Q: A histidine in a loop, just past a cysteine and a serine, marks this site on a Rieske domain-containing protein from Sedentaria. The binder is a nanobody.

Target: MADSNWHKVGDVTSLSRRRCHPLYAETNKNDDLVLLFARGQFHAMEAWCSHLGGPLFKGDIEDFQGRPHIMCPWHGYMFDVEKGTNSIGLRQEVFPTKVEEGHVWVQYKCPLKLEPIGR

Starting nanobody: EVQLVESGGGLVQPGGSLRLSCAASGFTDDFSRDSWVRQAPGKGLEWVSYIKDDGSLTNYADSVKGRFTISRDNSKNTLYLQMNSLRAEDTASYYCARREATRTAQLVWGQGTLVTVSS

In silico complex, binder last:
Amino acid sequence: MADSNWHKVGDVTSLSRRRCHPLYAETNKNDDLVLLFARGQFHAMEAWCSHLGGPLFKGDIEDFQGRPHIMCPWHGYMFDVEKGTNSIGLRQEVFPTKVEEGHVWVQYKCPLKLEPIGR
Amino acid sequence: EVQLVESGGGLVQPGGSLRLSCAASGFTDDFSRDSWVRQAPGKGLEWVSYIKDDGSLTNYADSVKGRFTISRDNSKNTLYLQMNSLRAEDTASYYCARREATRTAQLVWGQGTLVTVSS
Repeated sequence: MADSNWHKVGDVTSLSRRRCHPLYAETNKNDDLVLLFARGQFHAMEAWCSHLGGPLFKGDIEDFQGRPHIMCPWHGYMFDVEKGTNSIGLRQEVFPTKVEEGHVWVQYKCPLKLEPIGR
Repeated sequence: EVQLVESGGGLVQPGGSLRLSCAASGFTDDFSRDSWVRQAPGKGLEWVSYIKDDGSLTNYADSVKGRFTISRDNSKNTLYLQMNSLRAEDTASYYCARREATRTAQLVWGQGTLVTVSS
């Protein structure tokens, strides 16, 4: 089960050039993730803010209290990229990542793509 | 043809309880992210709570934490808000909002149900 839930999302060298990449889920768009790169590590979390659904992949990564956070562009809620927590107790779901054989992998219920799905 | 219909509002004394329901119809999938939002008379919208499609993650505004519980029953396509220890400042029209599994930024809103907390 755990090994079957790992999905390759792309090349480490290419993905480390930007701080944010939307990851498009094959199931439906509410399942999309955002891949975050901060302080040399990849992180994955739900793409849609757990407040009212703002697009986290359009937000900025900001240092807050010594840790990188993704800031929702709609209402400014910031979530710790590793823990998915914020200062007022909101939680954003996060998912394990790993780097193996030059590729980034995300543990998730369905395959993820770097390009939009639904053509 | 999609529709959200709230019910369960009414007049209640301070310290009382109410359970609101939001019945969903016309939606073709059940991968929604749902919220409760309220509007006090003459005021702006105030977000209350959020629930993930499988119920595994919930968030609450500080003003309702410990008193309100959001839940859902996907077999009945129904969202709930259990409101305990009600206060006069909880008086508002309560709306459910649903983010569909599409890429639109828009929410589908119900018509609201009035909760009046008064002696």

How should I read the answers?

A: Every structure and outcome is computed from models, not measured. Numbering is sequential along each chain, without an antibody scheme. Swapped residues are the nanobody's, and the partners they touch are the target's. Each mutant is compared with the parent sequence, the best design so far.

Q: What does L57R+R103S+L107I do?

A: Leu57, in CDR2, rests on target Arg91 and Glu93. In CDR3, Arg103 touches Tyr24 and Lys29 and pairs with Asp32, while Leu107 grazes Leu52. The mutant is predicted to be harmful. No reliable pose emerges, though losing the salt bridge may contribute.

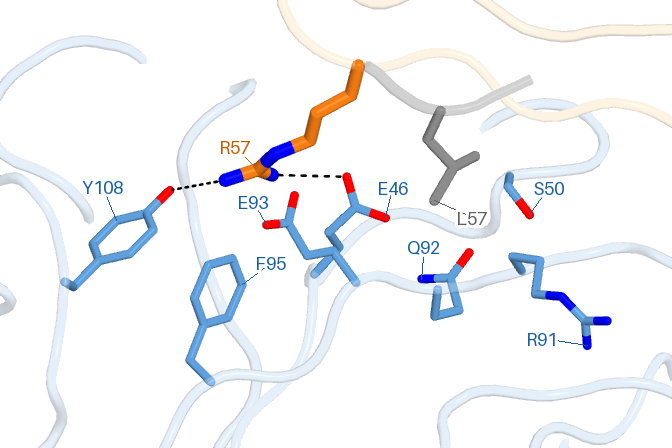
L57R near target Glu46, Arg91 and Glu93, with the old side chain gray, the new one orange and the target blue. These views use one predicted model apiece and draw its polar contacts as dashes; only those that persist from model to model count as bonds in the text.

Q: And N59S alone?

A: CDR2's Asn59 hydrogen-bonds to target Ser50 and the Arg91 backbone, and touches Leu90. Shortening it is predicted to be harmful. Its placement becomes uncertain, perhaps because serine cannot span both loops.

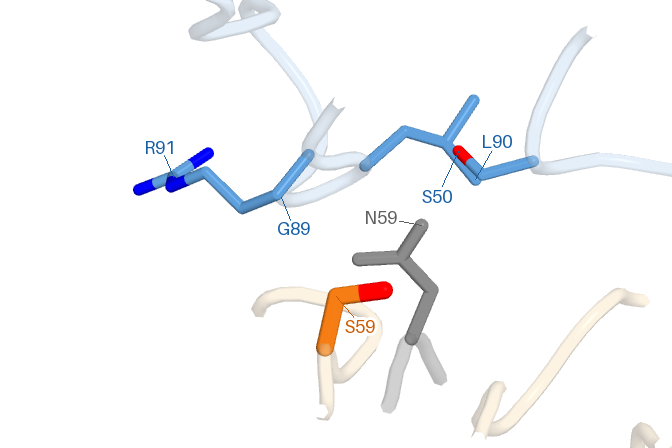
N59S near target Ser50, Leu90 and Arg91.

Q: What about R33Q, in CDR1?

A: Arg33 bonds to the target's Asn30 backbone and forms a salt bridge with Glu46. This swap is predicted to be harmful, leaving no dependable pose. This parent sequence may need a positive charge there to pair with Glu46.

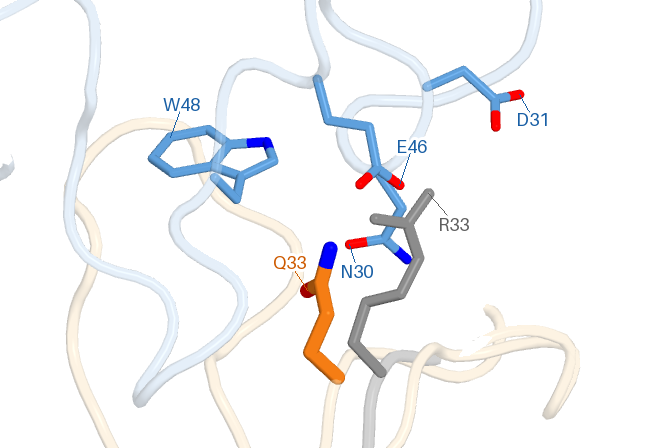
R33Q near target Asn30 and Glu46.

Q: How does A101F fare?

A: Ala101, in CDR3, only brushes target Lys29 and Asn30. Enlarging it is predicted to be helpful, and Phe101 enters the parent sequence. The ring lies against both residues and Trp48, probably covering surface that a methyl group cannot reach.

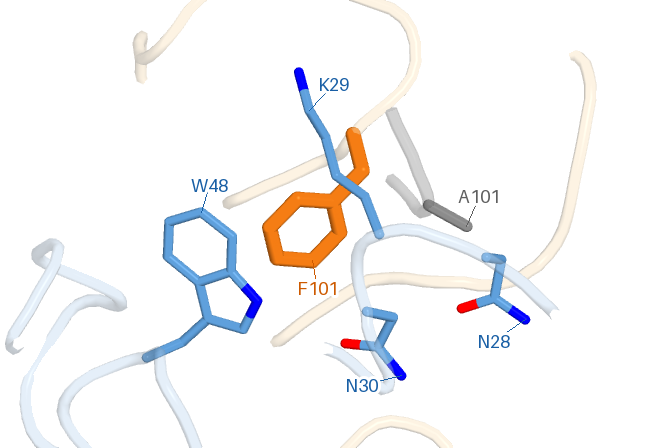
A101F near target Lys29, Asn30 and Trp48.

Q: What follows from F31N+L57R+Q106R?

A: CDR1's Phe31 leans on target Asn28 and Asn30, Leu57 still meets Arg91 and Glu93, and CDR3's Gln106 has no stable partner. The combination is predicted to be harmful. Asn31 bonds to Asn28, Arg57 pairs with Glu46 and Glu93, and Arg106 finds nothing. However, the nanobody's framework Trp47 loses its bond to His51 and contact with Leu52, which may offset the gains.

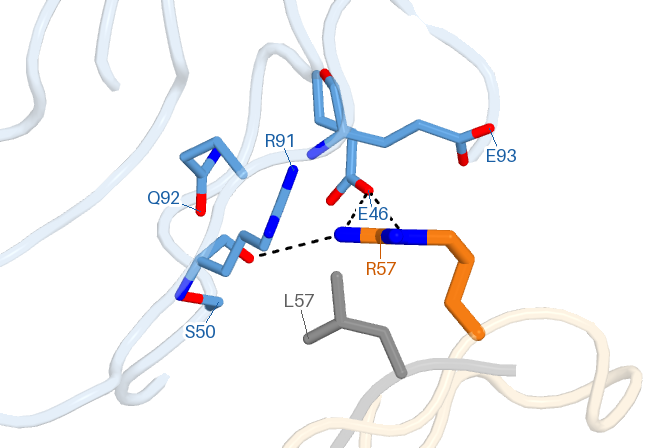
L57R near target Glu46, Arg91 and Glu93.

Q: And R33Q+L57R+L107V?

A: Arg33 engages target Asn30, Glu46 and Trp48, Leu57 is as before, and Leu107 sits on Leu52. Together the swaps are predicted to be helpful, and all join the parent sequence. The pose shifts: Gln33 bonds to the Cys49 and Ser50 backbone, Val107 meets Trp74, and Arg57 pairs with Glu46 and Glu93. Arg57 plausibly takes over the pairing with Glu46, making glutamine acceptable at 33.

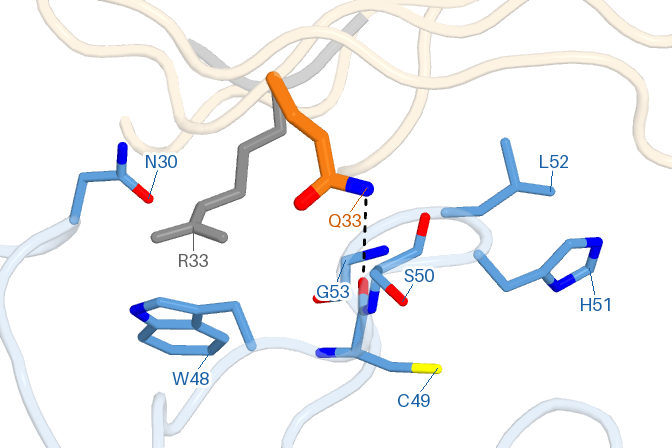
R33Q near target Asn30, Cys49 and Ser50.

Q: How about F31N+A105I+Q106R?

A: Phe31 now just skims target Asn30, CDR3's Ala105 has no steady partner, and Gln106 rests on Trp74. This mutant is predicted to be very harmful. Asn31 bonds to Asn28 and Ile105 reaches Trp74, but Arg106 holds nothing and the nanobody's Gln33 loses its bonds to Cys49 and Ser50. Those losses may dominate.

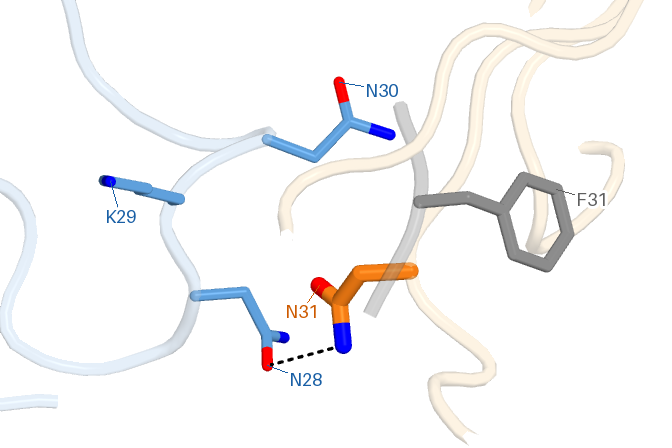
F31N near target Asn28, Lys29 and Asn30.

Q: What does F31L+Y50V+V107S give?

A: Phe31 skims target Asn30, CDR2's Tyr50 covers Ser50, and Val107 touches Trp74. The set is predicted to be strongly harmful, with no credible pose. Smaller side chains at 50 and 107 may leave gaps.

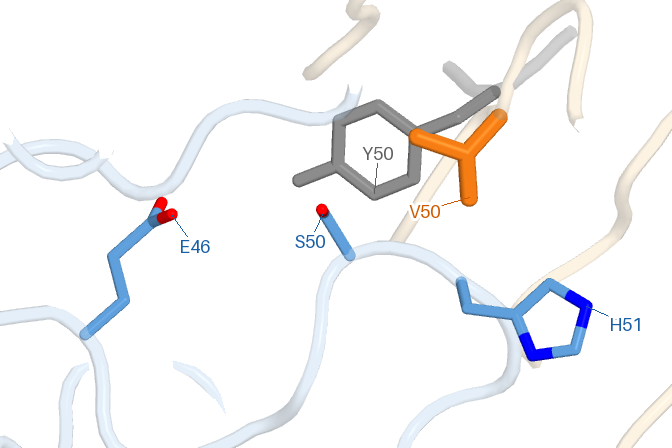
Y50V near target Glu46, Ser50 and His51.

Q: And K52N+R99M+F101Q?

A: CDR2's Lys52 pairs with target Glu46. CDR3's Arg99 lies along Trp48, Leu52, Gly53 and Trp74, bonding to the Gly53 backbone, and Phe101 covers Lys29, Asn30 and Trp48. Replacing them is predicted to be severely harmful. The complex is unresolved, possibly because charge pairing, hydrogen bonding and ring packing all go at once.

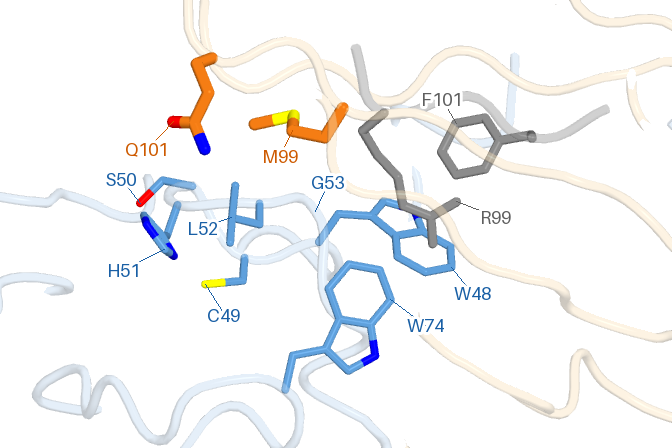
R99M+F101Q near target Trp48, Gly53 and Trp74.

Q: What happens with F31Y+S32R+R57K?

A: Phe31 and its neighbor Ser32 sit by target Asn30, Ser32 bonding through its backbone, while Arg57 bridges Glu46 and Glu93. The result is predicted to be very harmful. Tyr31 bonds to Asn30 through its backbone, and Arg32 reaches Asn30, Trp48 and Glu46. Lys57 keeps Glu46 but loses Glu93, perhaps because lysine's compact tip spans acids less well than arginine's broad one.

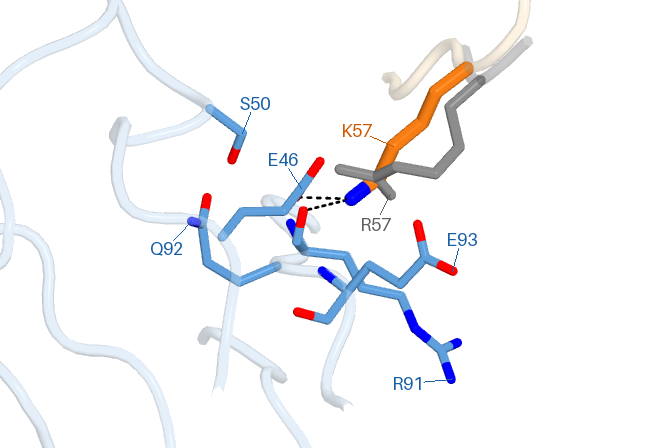
R57K near target Glu46, Arg91 and Glu93.

Q: And F31Y+S35Q+D53T?

A: Phe31 grazes target Asn30, CDR1's Ser35 bonds to the His51 backbone, and CDR2's Asp53 bonds to Asn30. These swaps are predicted to be highly harmful, and no clear pose forms. Glutamine may be too long for serine's place.

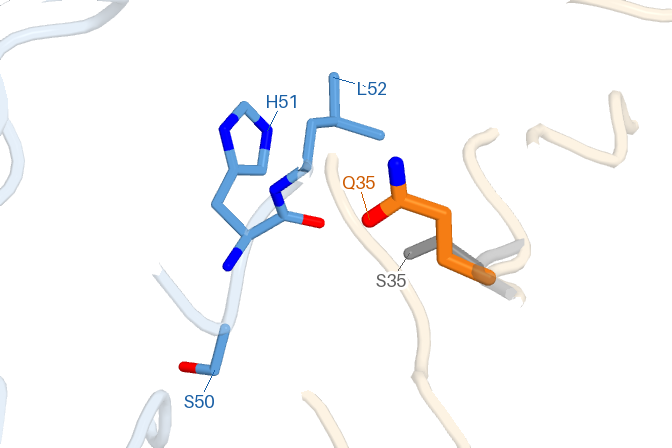
S35Q laid onto the parent sequence's pose, near target Ser50, His51 and Leu52.

Q: What about S35P+Y50R+F101I?

A: Ser35 holds target His51, Tyr50 covers Ser50, and Phe101 lies on Lys29, Asn30 and Trp48. This too is predicted to be very harmful. Without a trustworthy pose the cause is open, but proline lacks serine's hydroxyl and both aromatic rings disappear.

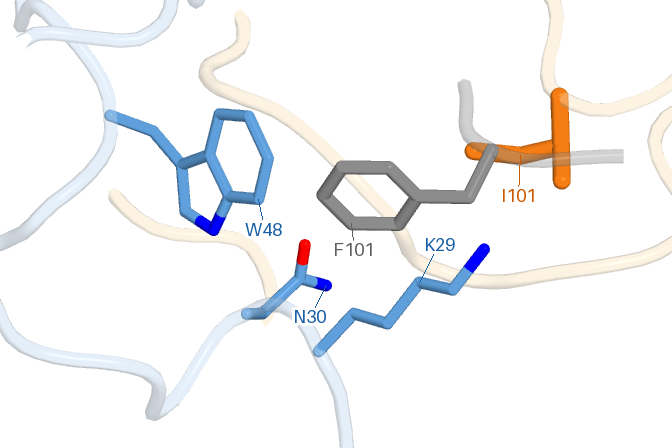
F101I near target Lys29, Asn30 and Trp48.

Q: How does Q33T+D53Q+R99S fare?

A: Gln33 bonds to target Cys49 and Ser50, Asp53 to Asn30, and Arg99 to Gly53 between the tryptophans. Changing them is predicted to be strongly harmful. The nanobody finds no settled position, perhaps because threonine and serine fall short of the target backbone.

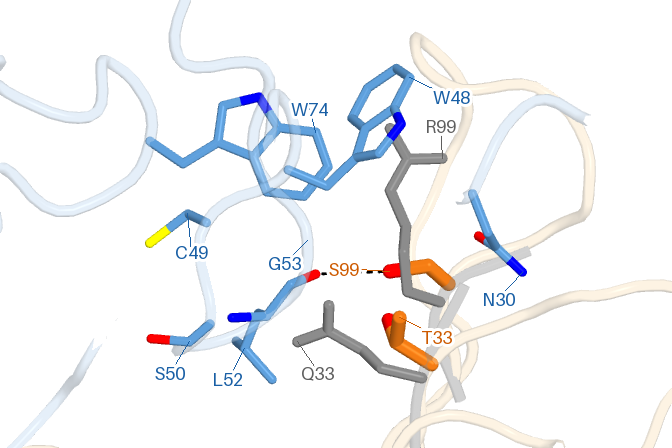
R99S+Q33T near target Trp48, Cys49, Gly53 and Trp74.

Q: And K52S+D53N+N59D?

A: Lys52 pairs with target Glu46, Asp53 bonds to Asn30, and Asn59 now merely brushes Gly89, Leu90 and Arg91. The mutant is predicted to be severely harmful, with an uncertain pose. Removing a lysine and adding an aspartate may suit the nearby target glutamates poorly.

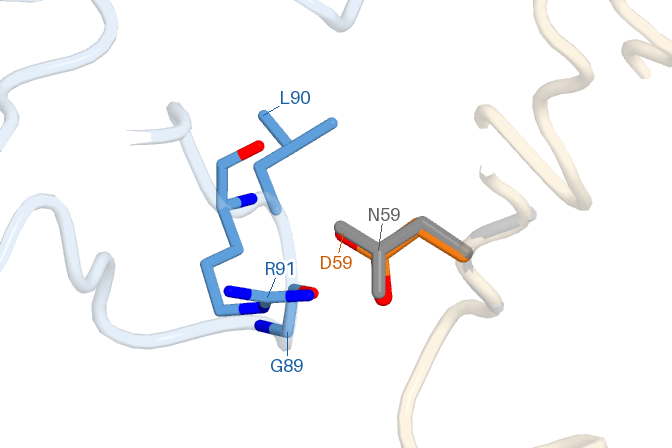
N59D laid onto the parent sequence's pose, near target Gly89, Leu90 and Arg91.

Q: What does F31N+D34M+A105I do?

A: Phe31 skims target Asn30, while CDR1's Asp34 and CDR3's Ala105 lack steady partners. This combination is predicted to be very helpful and becomes the parent sequence. Asn31 bonds to Asn30 through its backbone, and the nanobody's Lys52 trades Glu46 for target Asp31. Met34 and Ile105 make no lasting target contact, so contacts hardly explain the gain. F31N+A105I fares badly alongside Q106R, which suggests that Met34, keeping Gln106, or both matter.

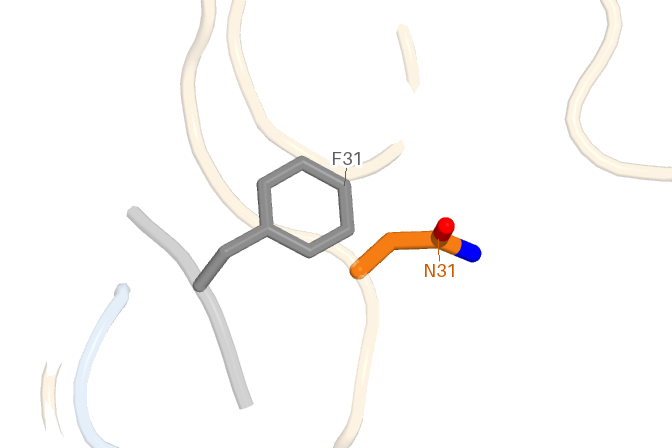
F31N with the old binder laid onto the new pose, and no target residue close enough to draw.

Q: How about S32G+Q33N+Q106R?

A: Ser32 bonds to target Asn30, Gln33 to Asn30 and the Cys49 backbone, and Gln106 touches Trp74. The swaps are predicted to be very harmful. Gly32 and Asn33 only graze Asn30, and Arg106 again has no partner. The trimmed CDR1 probably loses its polar grip.

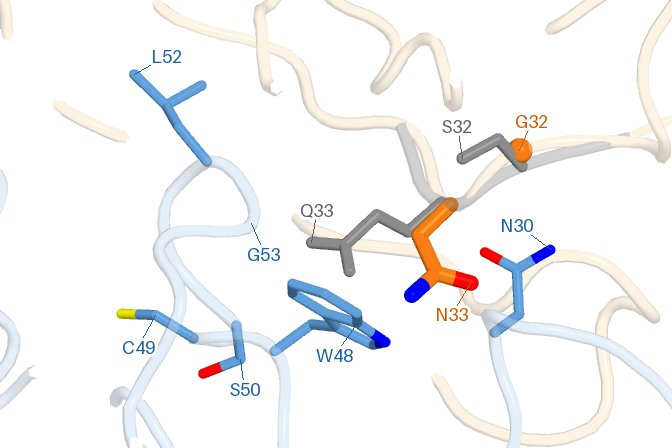
Q33N+S32G near target Asn30, Trp48 and Cys49.

Q: And S32D+R57K+F101Y?

A: Ser32 holds target Asn30, Arg57 bridges Glu46 and Glu93, and Phe101 covers Lys29 and Trp48. Modest as they look, the changes are predicted to be harmful. Asp32 hardly reaches Asn30, Lys57 drops Glu93, and Tyr101 leaves Trp48. Any of these losses could contribute.

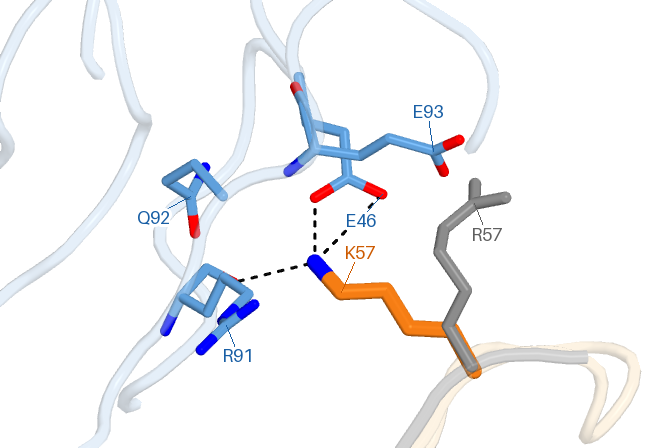
R57K near target Glu46, Arg91 and Glu93.

Q: What about S32G+D53S+R99P?

A: Ser32 bonds to target Asn30, Asp53 touches it near the like-charged Asp31, and Arg99 spans Trp48, Gly53 and Trp74. This mutant is predicted to be harmful. Ser53 keeps the contact without the repulsion, but Gly32 loses its bond and Pro99 touches only Gly53, likely outweighing that relief.

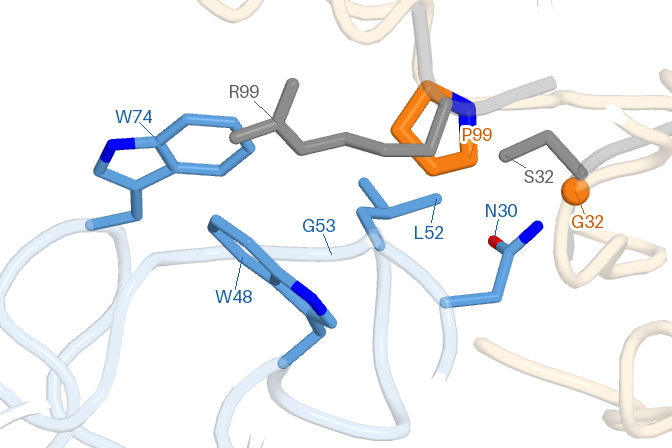
R99P+S32G near target Asn30, Trp48, Gly53 and Trp74.

Q: Which design comes out best?

A: The one carrying F31N+R33Q+D34M+L57R+A101F+A105I+L107V, predicted to be far better than the start, with a confidently modeled interface.

Final nanobody: EVQLVESGGGLVQPGGSLRLSCAASGFTDDNSQMSWVRQAPGKGLEWVSYIKDDGSRTNYADSVKGRFTISRDNSKNTLYLQMNSLRAEDTASYYCARREFTRTIQVVWGQGTLVTVSS

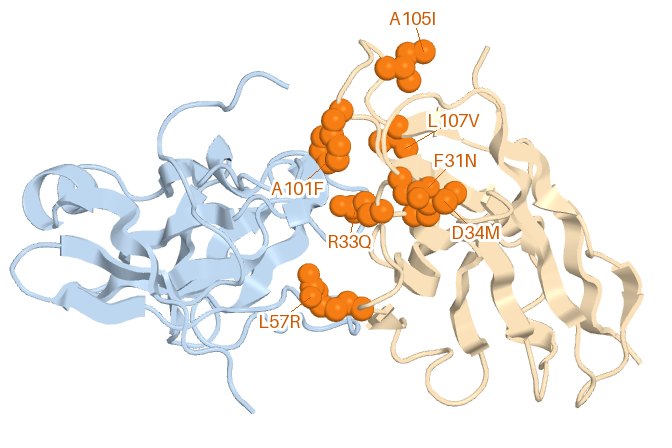
The final complex, with the target pale blue, the binder pale orange and side chains that differ from the start as orange spheres.

Q: So what does this target want?

A: The predictions favor polar CDR1 residues: Asn31, Ser32 and Gln33 around target Asn30, with Gln33 and small Ser35 bonding to the backbone at Cys49 and His51. They favor Arg57 between the target's Glu46 and Glu93, and Lys52 near its Asp31. For packing, they favor the nanobody's Trp47 on His51 and Leu90, Tyr50 on Ser50, Phe101 on Lys29 and Trp48, long Arg99 between Trp48 and Trp74, and Gln106 and Val107 on Trp74. Met34 and Ile105 belong to the best design, though their roles are unclear.

They disfavor lysine at 57, arginine at 106, and shorter side chains at 32, 52 or 99, or shorter than glutamine at 33. That evidence comes from combined swaps. Only the gain from A101F and the costs of N59S and R33Q are isolated, all in the starting design, and R33Q shows how a swap's predicted worth can depend on its neighbors.